Substitutions in a nanobody against a response regulator receiver domain-containing protein

Target sequence: MYYSCAIVDDEQHAIDVLLDYIEDTHFLRLADAFDNPVDALKTISAGDQIDFLFLDIDMDGMKGTELSQHLRSKARFVIYASSHLENEVRRIDSNFECYLGKPISMKRFTGTIDKLLRLNNLPMNN

Starting nanobody, numbered sequentially rather than by an antibody scheme: DVQLQESGGGLVQAGGSLRLSCAASGSTFRPYVMGWWRQAPGKEREFVARIDRQGFTSLADSVKGRFTISIDSAENTLALQMNRLKPEDTAVYYCFAFLRKYYWGQGTQVTVSS

A model of the two together, with the target as the first chain:
Amino acid sequence: MYYSCAIVDDEQHAIDVLLDYIEDTHFLRLADAFDNPVDALKTISAGDQIDFLFLDIDMDGMKGTELSQHLRSKARFVIYASSHLENEVRRIDSNFECYLGKPISMKRFTGTIDKLLRLNNLPMNN
Amino acid sequence: DVQLQESGGGLVQAGGSLRLSCAASGSTFRPYVMGWWRQAPGKEREFVARIDRQGFTSLADSVKGRFTISIDSAENTLALQMNRLKPEDTAVYYCFAFLRKYYWGQGTQVTVSS
Repeated sequence: MYYSCAIVDDEQHAIDVLLDYIEDTHFLRLADAFDNPVDALKTISAGDQIDFLFLDIDMDGMKGTELSQHLRSKARFVIYASSHLENEVRRIDSNFECYLGKPISMKRFTGTIDKLLRLNNLPMNN
Repeated sequence: DVQLQESGGGLVQAGGSLRLSCAASGSTFRPYVMGWWRQAPGKEREFVARIDRQGFTSLADSVKGRFTISIDSAENTLALQMNRLKPEDTAVYYCFAFLRKYYWGQGTQVTVSS
């Protein structure tokens, strides 16, 4: 079983880090990655549900918290990947599922995924 | 450097079919995602279909049930089978691939006459 992942971040290096972590996690697959929120909105809105949506907050054209509101029905879990402190993110979106402070380590990435799956009684193995 | 080349476009009557192909140049190119976007004159580009490394597909609602996306592993080419074509499917179709960054083809014209 694979859980689908999508990445939306306007910084290539941030995309690369998450790509590497997803590729190293055998029960995850990359469904798509976007360097701008408008293309992400068009594509994800038109497609099937995504299990893990990793969103940067500060993007040109549309903030990640705004994008999250439009995509809520298309993402099982929204994870903000941000340089902002977690309490700052909670003031903007008090109902987000999870937060990954940049720079993101493999340990925090896997810890976050494992926590979300455990709390929702979802398997981590396929 | 990787270049994508589309083929298979053309003129077809409504209700007809076309099969688009996309070949990647380059010795080792194994993208995470490949797919198609389209753009009609004077309109914004629109997502059509994509397929990932595991073979999972996603299609735009406007083409579900009519279009099928696939990768021919023997020829390492992306294909888009377009059935029951409508005049509203008339557009330039662009192949894309994502491997750390997006690569785009030059586009192939599909024209559906009524």

All structures and changes in binding described here were computational predictions, not laboratory measurements.

1. Changing aspartate 52 to glutamate in the nanobody's CDR2 gave higher predicted affinity. Asp52 had formed a salt bridge with the target's Arg29; Glu52 kept it and also packed against Arg29 and Ala31. The extra methylene probably supplied useful reach without sacrificing the charge, and this design became the current lead.

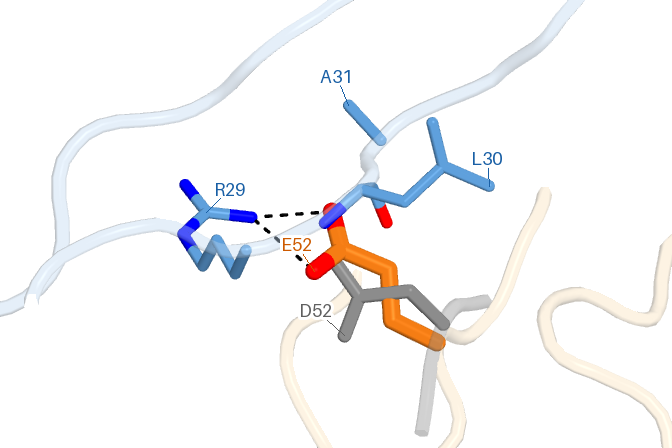
Aspartate 52 to glutamate, with the old side chain gray, the new one orange, and target residues Arg29, Leu30 and Ala31 blue. Here and below, any dashes link polar atoms that lie close in one sampled model; the text counts only contacts that most of the models share.

2. Tyrosine 32 to tryptophan in CDR1, phenylalanine 56 to tyrosine in CDR2 and tyrosine 102 to histidine in CDR3 together ranked better, and all were carried forward. Trp32 gave up a hydrogen bond to the target's Glu23 but covered more of its helix, touching Leu19 and Ile22 as well as Glu23 and nearby Leu30. Tyr56 added a hydrogen bond to the target backbone at Tyr2, while His102 kept the bond to Asp32 and lost the one to Ala33. Broader hydrophobic packing may have helped, although no substitution was tested alone.

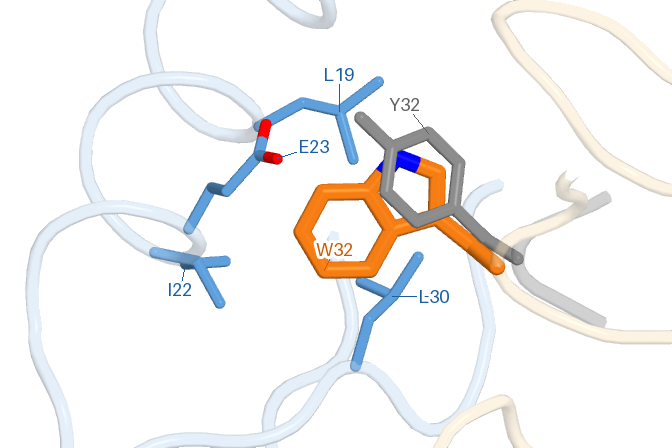
Tyrosine 32 to tryptophan, beside target Leu19, Ile22, Glu23 and Leu30.

3. Tyrosine 56 to arginine, serine 58 to phenylalanine and arginine 100 to leucine ranked far worse, and the complex could not be modelled reliably. In the current lead, Tyr56 lay against the target's Tyr2 and Arg29, Ser58 hydrogen-bonded to its Asp48, and CDR3's Arg100 paired with its Asp16 and Asp20. Placing a positive charge beside Arg29 was one possible cause among several.

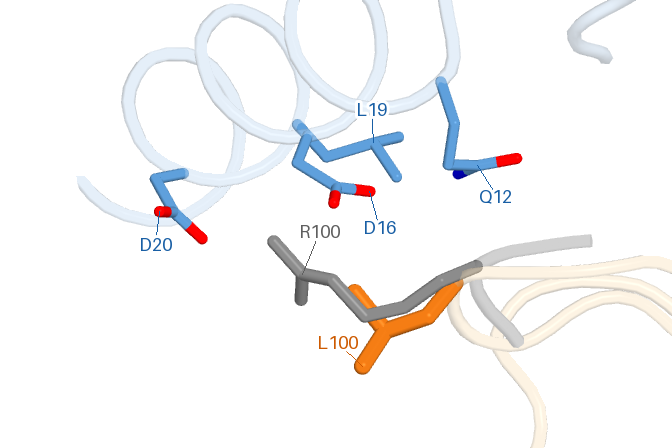
Arginine 100 to leucine, overlaid on the earlier pose, with target Gln12, Asp16, Leu19 and Asp20.

4. On its own, phenylalanine 98 to glutamine in CDR3 was predicted to be strongly deleterious. The ring had rested on a hydrophobic patch formed by the target's Leu19, Leu30 and Ala33. No dependable pose emerged for Gln98, but a flexible polar amide presumably suited that surface poorly.

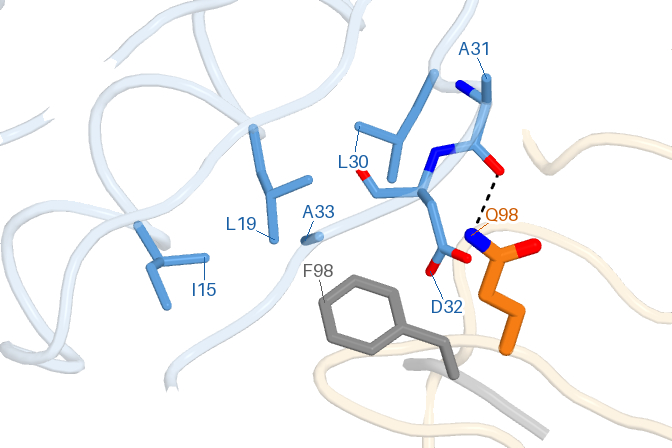
Phenylalanine 98 to glutamine, among target residues including Leu19, Leu30 and Ala33.

5. Phenylalanine 98 to threonine with leucine 99 to valine left predicted affinity about the same, so the current lead stood. Thr98 exchanged the hydrophobic contacts for packing and a hydrogen bond with the target's Asp32, while Val99, like the leucine, only grazed Leu19. The nanobody shifted, losing framework salt bridges to target Asp39 and Lys42, but its Trp37 reached Ala46 and its Arg50 bonded to the Leu30 backbone. This rearrangement may have compensated for the missing ring.

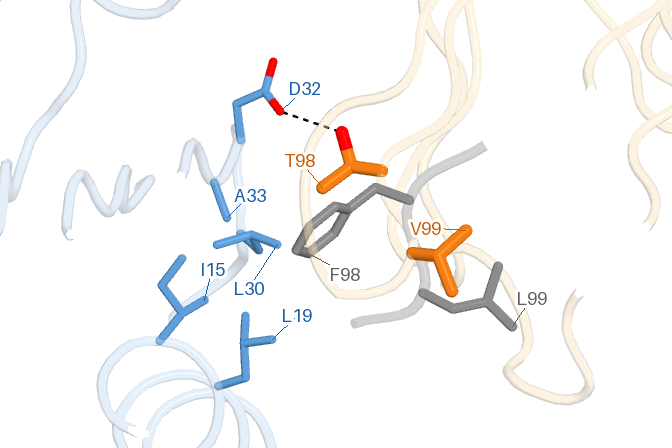
Phenylalanine 98 to threonine and leucine 99 to valine, with target Leu19, Leu30, Asp32 and Ala33.

6. Predicted affinity was lower with serine 58 to asparagine, phenylalanine 98 to isoleucine and leucine 99 to methionine. Asn58 lost the hydrogen bond to target Asp48, and Met99 stayed peripheral. The pose moved again and shed the same framework salt bridges. Ile98 touched the target's Asp32 but had no hydroxyl to offer it, perhaps making the compensation less complete than with threonine.

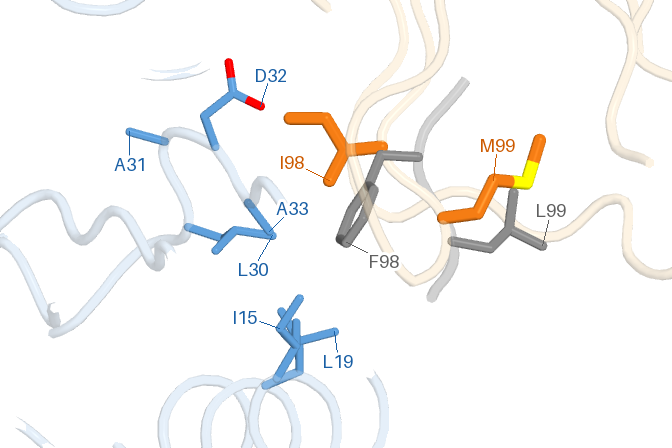
Phenylalanine 98 to isoleucine and leucine 99 to methionine, with target Leu19, Leu30, Asp32 and Ala33.

7. This round combined tryptophan 32 to aspartate, valine 33 to isoleucine and arginine 53 to proline, and ranked much worse. Asp32 of the nanobody retained none of the tryptophan's packing, and Pro53 lost the salt bridge to target Glu23. Ile33 made closer contact with the target's Leu30 and Asp32, apparently too little to offset the losses along the helix.

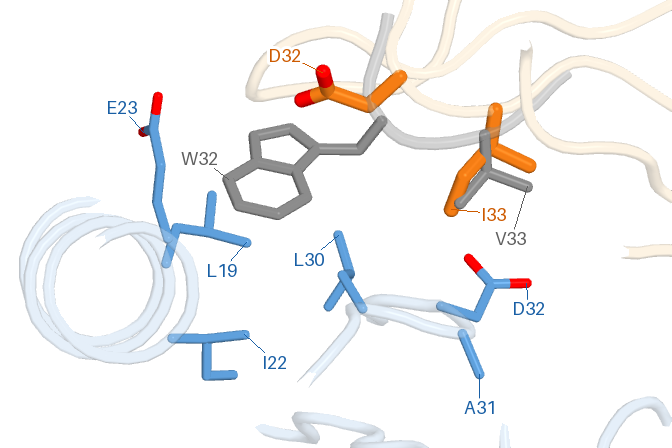
Tryptophan 32 to aspartate and valine 33 to isoleucine, near target Leu19, Ile22, Glu23, Leu30 and Asp32.

8. Returning tyrosine 56 to phenylalanine while changing serine 58 to glycine was predicted to be beneficial, and this became the current lead. Phe56 still lay against the target's Tyr2 and Arg29, and the nanobody's Gln54 gained packing on Arg29. However, hydrogen bonds to target Tyr2 and Asp48 disappeared, and the nanobody's Arg50 came near the like-charged Arg29. The contacts did not readily explain the gain.

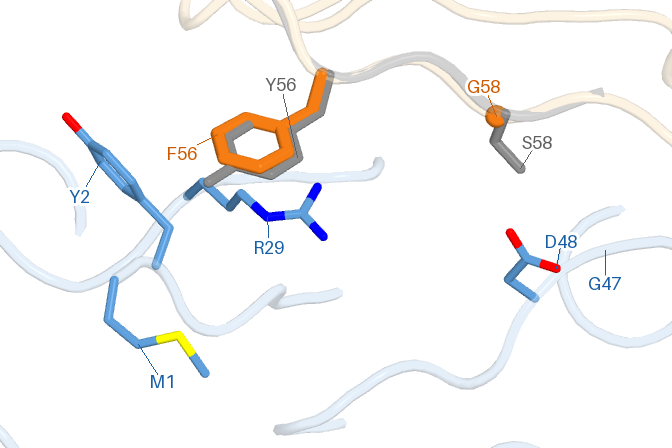
Tyrosine 56 to phenylalanine and serine 58 to glycine, with target Tyr2, Arg29 and Asp48.

9. Phenylalanine 56 to tryptophan, phenylalanine 96 to tyrosine and arginine 100 to glycine lowered predicted affinity. Tyr96 in CDR3 gained a hydrogen bond to the target's Asp32, but Trp56 lost contact with its Tyr2. Gly100 kept only a backbone bond to target Gln12, and the nanobody's Glu52 no longer packed against Arg29. Together, the losses seemed to outweigh the new hydrogen bonding.

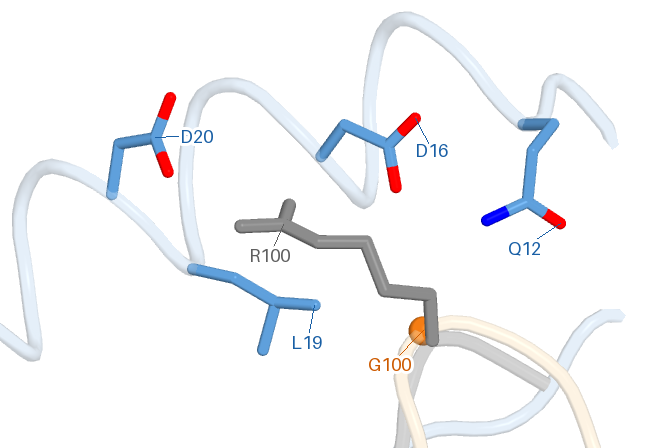
Arginine 100 to glycine, beside target Gln12, Asp16, Leu19 and Asp20.

10. The single substitution of arginine 50 to leucine in CDR2 ranked far worse and left the binding mode uncertain. Arg50 had packed against the target's Ala31 and hydrogen-bonded to its backbone. Despite the nearby positive charge of target Arg29, a long side chain with a polar tip appeared valuable here.

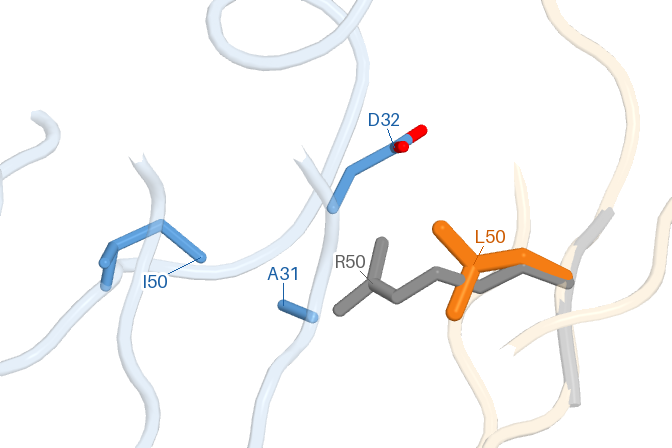
Arginine 50 to leucine, overlaid on the earlier pose, with target Ala31, Asp32 and Ile50.

11. Leucine 99 to tyrosine with arginine 100 to asparagine was predicted to be neutral and was not retained. Tyr99 merely brushed the target's Leu19. Asn100 preserved the backbone bond to target Gln12 but lost the salt bridges to Asp16 and Asp20. Those bridges therefore looked dispensable, which cautioned against blaming rounds 3 and 9 on their loss alone.

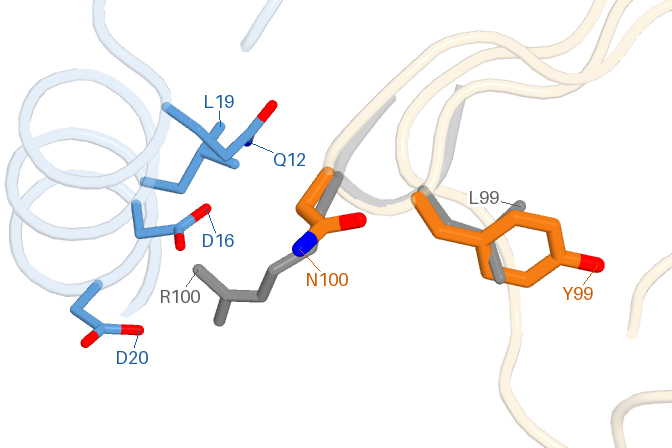
Arginine 100 to asparagine and leucine 99 to tyrosine, with target Gln12, Asp16, Leu19 and Asp20.

12. With arginine 50 to phenylalanine, predicted affinity was much lower, and the nanobody could not be placed with confidence. Like leucine, the ring could not donate a hydrogen bond to the backbone of target Ala31, suggesting that hydrophobic bulk was no replacement for the guanidinium group.

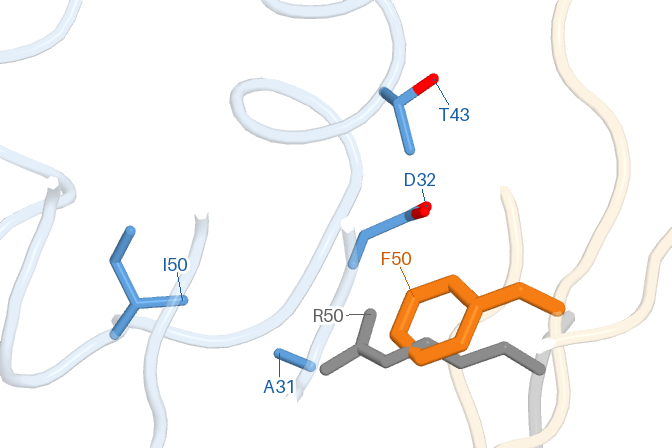
Arginine 50 to phenylalanine, near target Ala31, Asp32, Thr43 and Ile50.

13. Reverting tryptophan 32 to tyrosine and histidine 102 to tyrosine was predicted to be highly deleterious. Hydrogen bonds to the target's Glu23 and Ala33 returned, but Tyr32 did not reach Ile22, and the nanobody's Val33 and Glu52 lost their packing against target Leu30. Close packing seemed to matter more than those bonds, though the two reversions could not be separated.

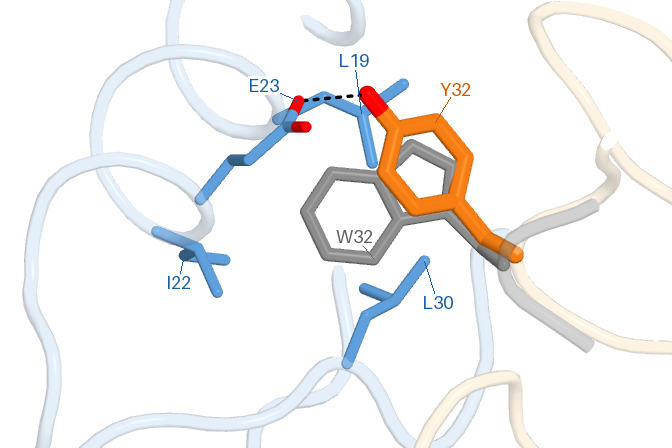
Tryptophan 32 to tyrosine, beside target Leu19, Ile22, Glu23 and Leu30.

14. Glutamate 52 to glutamine, arginine 53 to tyrosine and leucine 59 to isoleucine, all in CDR2, ranked far worse and yielded no trustworthy pose. Glu52 and Arg53 had formed salt bridges with the target's Arg29 and Glu23, respectively, whereas Leu59 had scarcely met the target. Removing both complementary charges was the likeliest explanation.

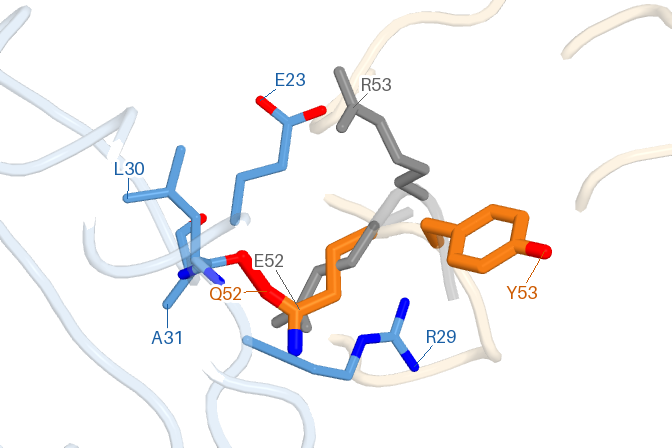
Glutamate 52 to glutamine and arginine 53 to tyrosine, with target Glu23, Arg29, Leu30 and Ala31.

15. Phenylalanine 98 to tryptophan sharply lowered predicted affinity. Without a reliable model of the complex, the cause remained uncertain, but the indole may have been too large for the space that phenylalanine occupied against target Leu19, Leu30 and Ala33.

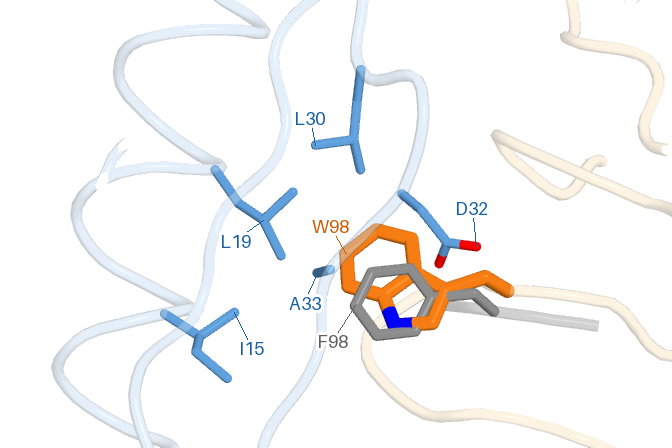
Phenylalanine 98 to tryptophan, among target Ile15, Leu19, Leu30, Asp32 and Ala33.

16. Tryptophan 32 to isoleucine, glutamine 54 to tryptophan and phenylalanine 98 to tyrosine ranked much worse, again without a convincing pose. These substitutions altered both rings that had covered the target's Leu19 and Leu30, and added bulk beside its Tyr2 and Arg29. Any of them could have contributed.

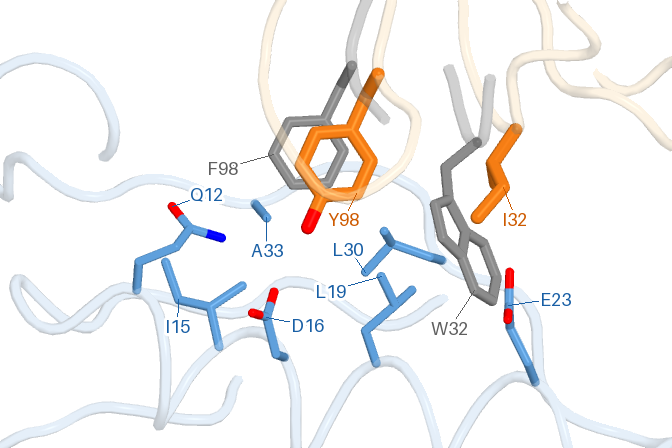
Phenylalanine 98 to tyrosine and tryptophan 32 to isoleucine, with target Leu19, Glu23, Leu30 and Ala33.

The best design came from round 8. It ranked far better than the start, had a confidently predicted interface, and differed by Trp32, Glu52, Gly58 and His102.

Final sequence: DVQLQESGGGLVQAGGSLRLSCAASGSTFRPWVMGWWRQAPGKEREFVARIERQGFTGLADSVKGRFTISIDSAENTLALQMNRLKPEDTAVYYCFAFLRKHYWGQGTQVTVSS

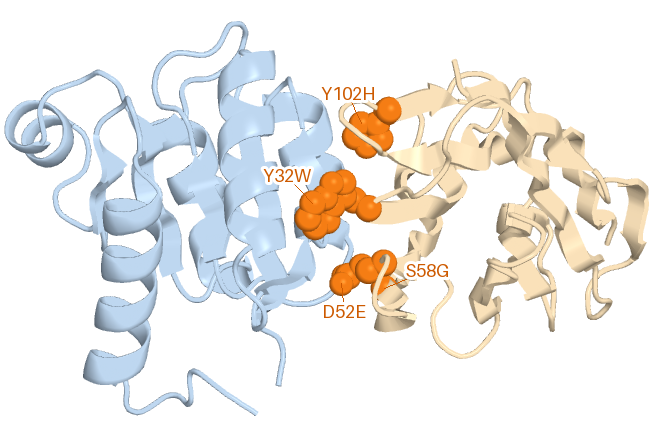
The final complex, with the target pale blue, the nanobody pale orange and side chains that differ from the start as orange spheres.

Overall, the predictions favored a binder that covered the target's hydrophobic patch around Leu19 and Leu30 with Trp32 and Phe98. Around that core, they favored Glu52 and Arg53 opposite the target's Arg29 and Glu23, Arg50 reaching its Ala31 backbone, and His102 bonding to its Asp32. Phe56, against target Tyr2 and Arg29, was favored together with Gly58. Binder positions 99 and 100 appeared more forgiving, and Thr98 was tolerated alongside Val99 in a shifted pose. The predictions argued against hydrophobic replacements for Arg50, glutamine or tryptophan at 98, and combinations that shrank Trp32 or neutralized positions 52 and 53. Adding hydrogen bonds at the expense of packing brought no predicted gain.